How can a small protein cover a patch of greasy side chains while also satisfying the charges around it? That was the problem posed by a site on PTS sugar transporter subunit IIA from Calditrichota, where leucine, methionine and isoleucine lie among histidines, basic residues and a few acids. All the structures and outcomes here were computed, and none has been tested at the bench.

The target sequence: MKLSEILTPDVIVAPLKSSNKKHAINELLDVLHEKELVKSREDALKDILTREKHLSTGMENGLAVPHAKSDSVDKLIIAFGFHREGIEFESLDGKPAHFIFLVMSPRDTSGPHIQALASISRFLKNDDVRQRLLEAPNKDDIYDILCEG

The starting minibinder: MREEFREVLEEYENEENAERILELADEMNEENREEFRRGFIRFSELLGDDFGDFVDRILEKTDPDDLFFVLVAGGEELNEETAERLMKMFKEL

In silico complex, binder last:
């Protein structure tokens, strides 16, 4: 799966204005809702936070992937947020998250959901990719980098 | 491919969940399956005796996609501090 197939500059928020996990997730959901990709912001937020409560999606190297299967979406969607200072995400390595991918799929989704999570994880493991994202001047440049994935 | 996971699952005793894991792996492409297998080995070594309960609770509280995500996105610099952090998060479920 290529990120360019499901990600557009319109769902990239750089920089994220929010400084905590819940507000950052909500900020990304607002953008997705504005683009009519999410039917109910409140239900979508509940689904993501319910999943996040079971086990944090903050991983290593500044990556976090808040995600859920939800009736609030009709297809797989992705939004991306960048926060230079980092947001506390209870990450596995104990460090803040800078690269936040919000992923949502319909409840009957199987393979595409896994493929999205795999593609994001694999792409962000590359140190060069992360450095280029940190240095990108605007969301169009961020989009070009993400489309390489 | 069940044979690729046979070694990985030899010490995992929950037969119902082992079948769910094998079914998930069968649906993956080759690249994702190899990453999933490597992740399974890494976290099994990291969590030792706690790994079985960890897998069982993820499968109980979330779904198999989350097991894949944790094992693949959990990263390569796994250590005792990471294990303690995971078990703390796990116990708060």
């Amino acid at each position: 799966m290529k990120l360019s197939e499901i990600l557009t500059p319109d769902v990239i928020v750089a920089p994220l204005k929010s400084s905590n996990k819940k507000h950052a997730i909500n900020e990304l959901l607002d953008v997705l809702h504005e683009k009519e990709l999410v039917k109910s912001r409140e239900d979508a937020l509940k689904d993501i936070l319910t999943r996040e409560k079971h086990l944090s999606t903050g991983m290593e190297n500044g990556l976090a992937v808040p995600h859920a299967k939800s009736d609030s979406v009709d297809k797989l969607i992705i939004a991306f947020g960048f926060h230079r200072e980092g947001i506390e995400f209870e990450s596995l390595d104990g460090k803040p998250a800078h690269f936040i991918f919000l992923v949502m799929s319909p409840r009957d989704t199987s393979g595409p959901h896994i493929q999205a999570l795999a593609s994001i994880s694999r792409f962000l493991k590359n140190d060069d990719v992360r450095q280029r994202l940190l240095e990108a001047p605007n969301k169009d440049d961020i989009y070009d980098i993400l489309c390489e994935g | 491919m069940r044979e690729e996971f046979r070694e990985v699952l030899e010490e995992y005793e929950n037969e119902e969940n082992a079948e769910r894991i094998l079914e998930l792996a069968d649906e993956m492409n080759e690249e994702n399956r190899e990453e999933f297998r490597r992740g399974f080995i890494r976290f099994s070594e990291l969590l030792g005796d706690d790994f079985g309960d960890f897998v069982d609770r993820i499968l109980e509280k979330t779904d198999p996609d989350d097991l894949f995500f944790v094992l693949v996105a959990g990263g390569e610099e796994l250590n005792e501090e990471t294990a303690e952090r995971l078990m703390k998060m796990f116990k708060e479920l």

The binder's fifth helix lay across the site, with F68 and F69 on hydrophobic residues and D65 and D66 paired with the target's K69 and R51. Helix 3 faced the target's R122, while helix 6 met the loops carrying its L55 and L92. Each mutant was built on, and compared with, the best design so far, called the template.

After R85E and L86V in helix 6, the binder was predicted to bind more loosely. R85 had hydrogen-bonded to the backbone of the target's L92, and both original side chains had rested against that leucine. Their shorter replacements only grazed it, suggesting a loss of reach.

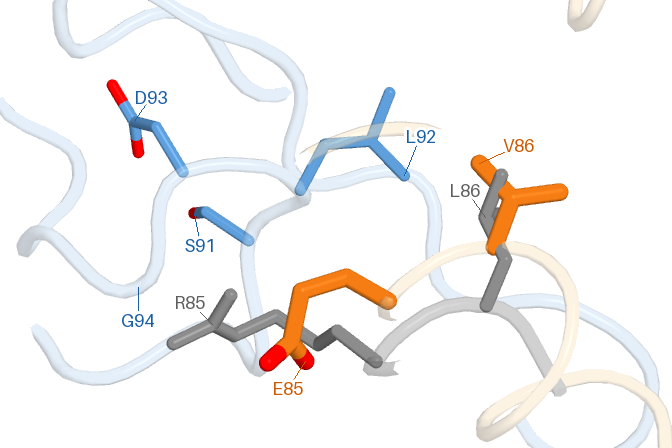
R85E and L86V beside target residues S91 to G94, with old side chains gray, new ones orange and the target blue. Dashes in these pictures mark polar contacts in a single prediction; the description keeps to bonds found in a majority of the models.

The mutant carrying A73T in helix 5 and E77A in the following loop was computed to bind about as strongly as the template. T73 stayed against the target's M59 and added a hydrogen bond to its S121, while A77 met its E60 and L92. The binder's R85 lost some packing, perhaps offsetting these gains, and neither substitution was kept.

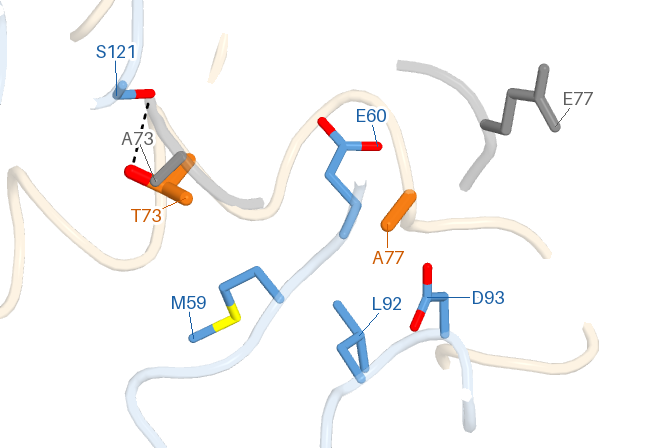
A73T and E77A with the target's M59, E60, L92 and S121.

For E31K, R37L, V72I and M89E, the predicted binding outlook was negative. In helix 3, K31 put a positive charge beside the target's R122 where there had been a salt bridge, and in helix 6, E89 gave up methionine's packing on the target's L55. I72 preserved a backbone hydrogen bond to the target's K125, and position 37 made no lasting contact. The cost could not be pinned on any one change.

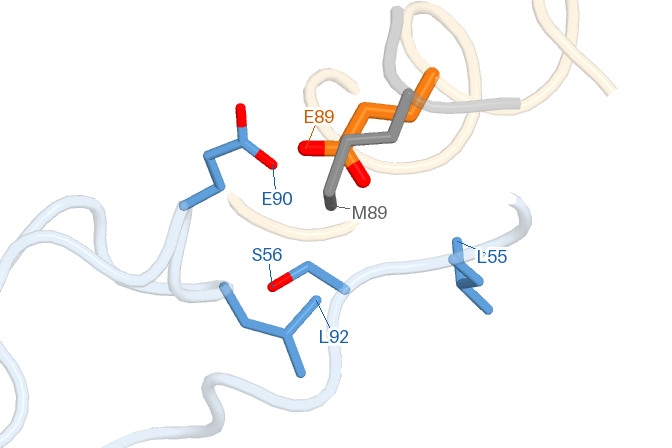
M89E near the target's L55, S56, E90 and L92.

With F68R and G74A, the binder's modelled hold loosened sharply. F68 in helix 5 had covered the target's I114 and A118, and the loop residue G74 had lain just within reach of its M59, E60 and L92. The mutant could not be placed reliably, so a charge on a greasy surface and a crowded loop remained only plausible explanations.

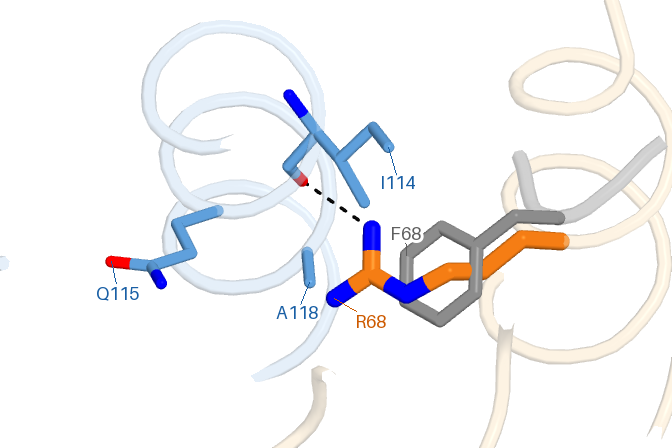
F68R with the target's I114, Q115 and A118.

E31D and F69T amounted to a predicted setback. From helix 5, the ring of F69 had nestled among the target's T57, M59, V65, H67 and L117, whereas threonine reached only M59, probably leaving the pocket underfilled. The shorter D31 also lost the salt bridge to the target's R122.

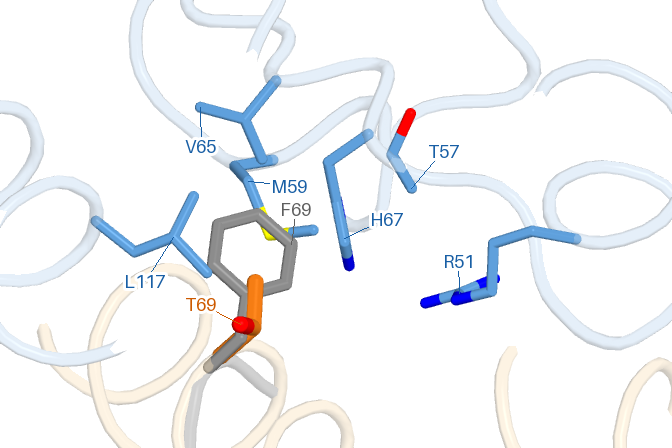
F69T among the target's T57, M59, V65, H67 and L117.

After E31W and V72L, binding was expected to be far weaker. E31 had paired with the target's R122, and V72 in helix 5 had made a backbone hydrogen bond to its K125. Extra bulk may have been hard to accommodate, but no trustworthy arrangement of the complex emerged to show it.

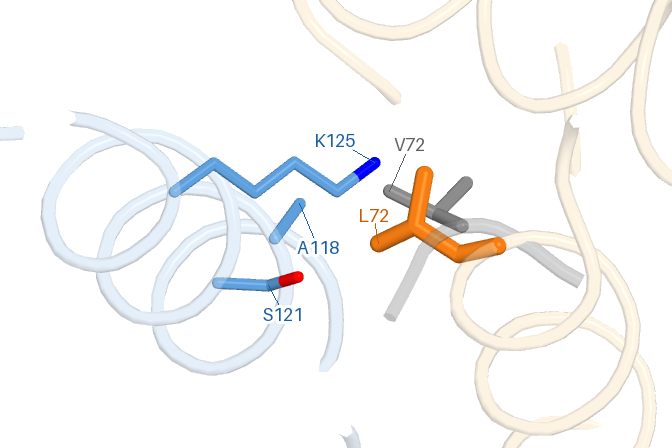
V72L beside the target's A118, S121 and K125.

On evaluation, D63M with F68M roughly matched the template's predicted strength and was not carried forward. The loop residue M63 traded a salt bridge with the target's K69 for simple packing. M68 covered the target's I114 and A118 and also reached L117, suggesting that a flexible hydrophobic chain could stand in for the ring.

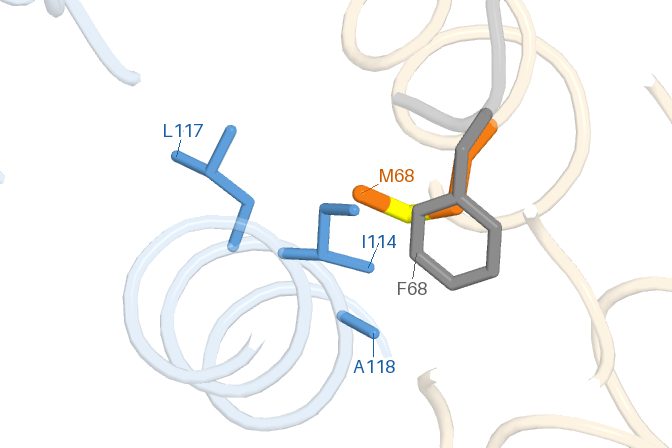
F68M against the target's I114, L117 and A118.

The computed outlook for N32D, G39A, I58L and M89E was neutral, leaving the template unchanged. In helix 3, D32 exchanged hydrogen bonds to the target's Q115 and R122 for a salt bridge with R122. None of the binder's A39, L58 and E89 touched the target consistently, so the new charge pair may have balanced the lost methionine packing.

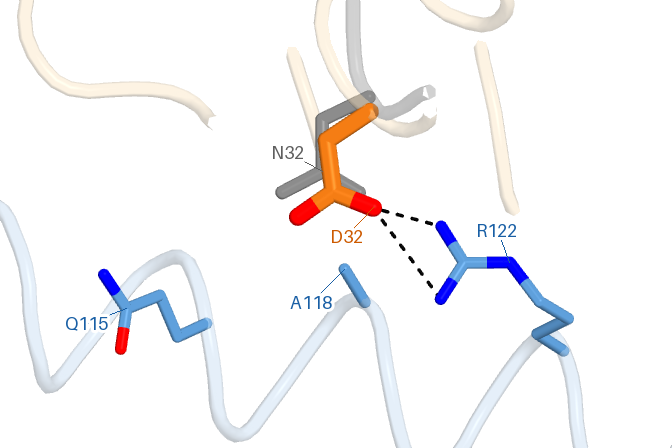
N32D with the target's Q115, A118 and R122.

With D65E and M87R, the predicted hold tightened, and this mutant became the template. Longer by one methylene, E65 in helix 5 kept the salt bridge to the target's K69 and gained a hydrogen bond to its S110. Position 87 in helix 6 had no regular partner on the target before or after, which made E65 the more visible explanation, although the two were not tested separately.

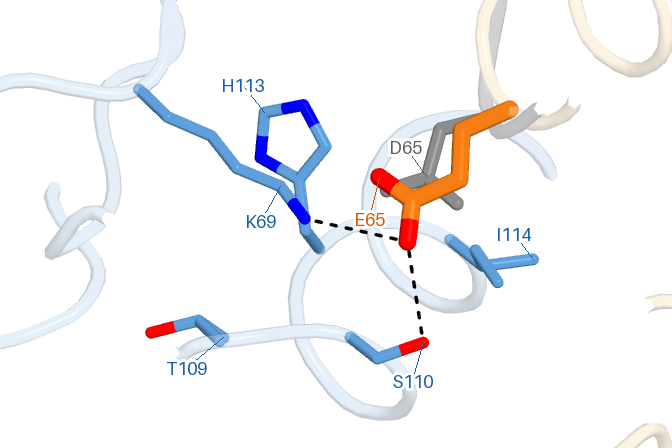
D65E near the target's K69, S110, H113 and I114.

Taken together, Y12F, E65D, G74I and M89E were a large predicted setback. Returning to D65 removed the hydrogen bond to the target's S110, and E89 scarcely met its L55. I74 gained packing on the target's L92, but a branched residue may have strained a loop built around glycine. Position 12 stayed out of the interface, and the contacts alone did not explain so steep a fall.

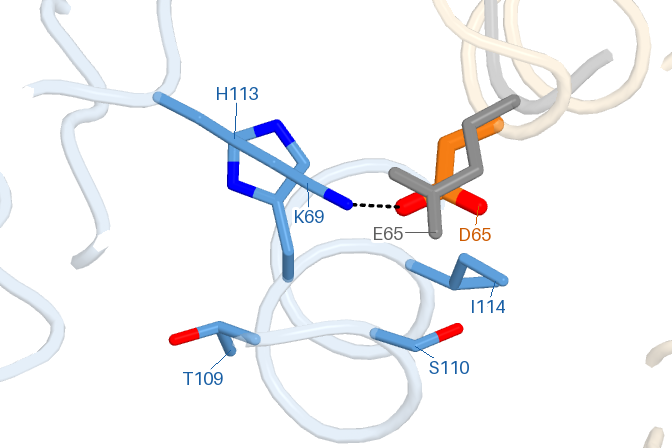
E65D near the target's K69, S110, H113 and I114.

After G74K, E77D, R85E and L93K, the modelled binding was looser. K74 found backbone hydrogen bonds at the target's S56 and G58, as did the binder's terminal K93 at the target's K53. However, D77 sat close to the target's similarly charged E60, and E85 lost arginine's grip on the target's L92 to G94 loop. The new bonds apparently did not cover the costs.

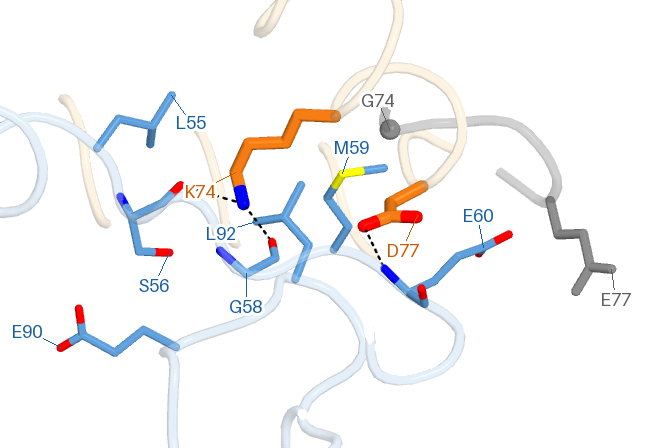
G74K and E77D with the target's L55, S56, G58, E60 and L92.

The E31K and I58L mutant was predicted to bind about as well as the template, which stayed in place. L58 in helix 4 leaned on the target's L55 just as isoleucine had. K31 again gave up the salt bridge to the target's R122, suggesting that this pair was dispensable, perhaps because the arginine had other partners in helix 3.

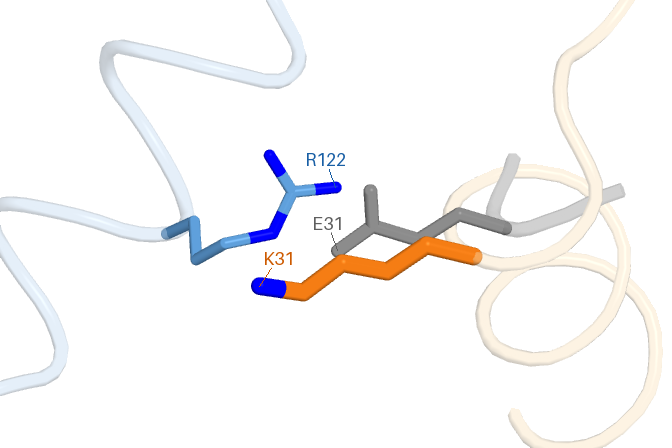
E31K beside the target's R122.

For R57K, E65Y, D66E and M89E, the modelled outlook was unfavorable. Y65 lay against the target's S110 and I114 but had no charge to pair with its K69, and E89 approached the target's acidic E90. E66 retained aspartate's bonds to the target's R51 and H67, and position 57 made no stable contact, so the changes at 65 and 89 seemed likelier causes.

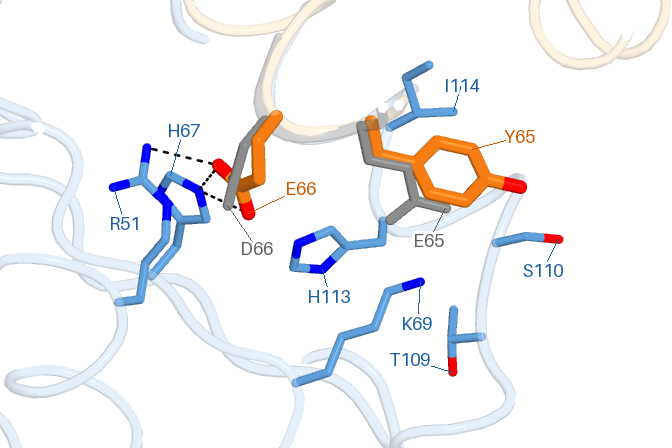
E65Y and D66E with the target's R51, H67, K69, S110 and I114.

With L24A, N32E, D66E and F68E, the computed hold weakened greatly. A24 in helix 2 no longer reached the target's I114, and E68 set a carboxylate against that same hydrophobic residue, probably a costly place to shed water. E32 lost asparagine's hydrogen bonds to the target's Q115 and R122, while E66 again kept its polar partners.

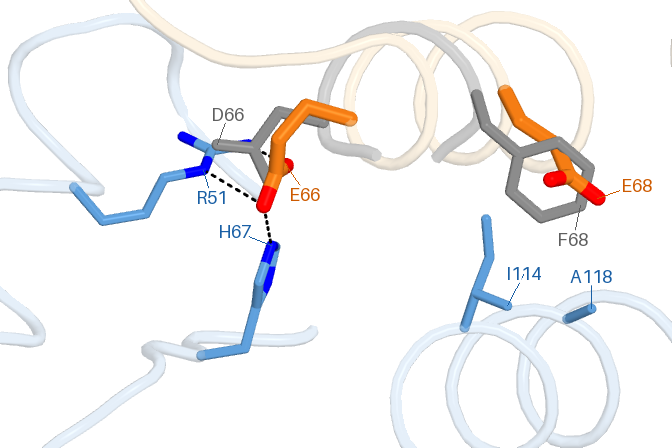
D66E and F68E with the target's R51, H67, I114 and A118.

N32D, T62I, T82M and M89Q added up to a predicted improvement, and all entered the template. D32 formed a salt bridge with the target's R122, and I62 in helix 4 settled against its R51 and H54. In helix 6, M82 lay on the target's E60, L92 and D93, while Q89 kept the contact with its L55 and hydrogen-bonded to the backbone of its S56 and E90. Unlike glutamate, glutamine is neutral and can donate hydrogen bonds, which may have suited this spot, though the gain belonged to the whole set.

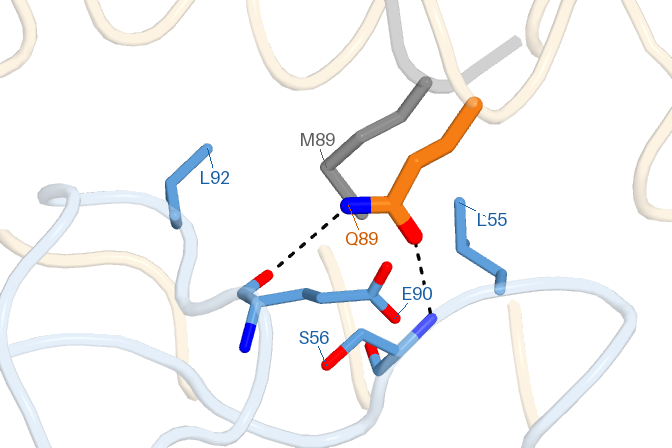
M89Q among the target's L55, S56, E90 and L92.

After E27I, D66L, E76M and Q89L, the binder was expected to bind much more loosely. L66 abandoned the salt bridge to the target's R51 and the hydrogen bond to its H67, L89 lost glutamine's bonds to the target backbone, and I27 in helix 2 lost a hydrogen bond to the target's S110. Added packing, including the loop residue M76 on the target's E60 and K125, seemed a poor exchange.

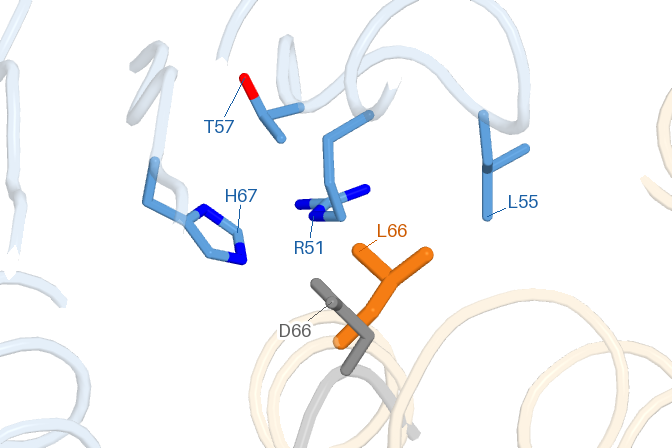
D66L with the target's R51, L55, T57 and H67.

The best design overall carried N32D, T62I, D65E, T82M, M87R and M89Q. It was predicted to bind far better than the start, with a confidently modelled interface.

Its sequence: MREEFREVLEEYENEENAERILELADEMNEEDREEFRRGFIRFSELLGDDFGDFVDRILEKIDPEDLFFVLVAGGEELNEEMAERLRKQFKEL

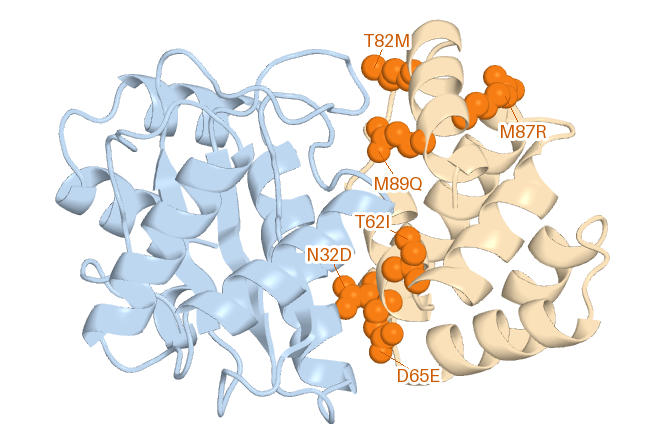
The final complex, with the target pale blue, the binder pale orange and side chains that differ from the start as orange spheres.

The predictions favored a hydrophobic center on helix 5, with a large ring at 69 for the pocket around the target's M59, and phenylalanine or methionine at 68 over its I114 and A118. Beside these they favored acids, glutamate at 65 for the target's K69 and aspartate at 66 for its R51 and H67. At the rim, the preferred combination was aspartate at 32 facing the target's R122, hydrophobic chains at 62 and 82, glutamine at 89 by its L55, and arginine retained at 85. Although substitutions always came in groups, the predictions argued against charge at 68, a small residue at 69, an acid at 85, replacing the binder's G74, and trading the acids at 65 and 66 for uncharged bulk.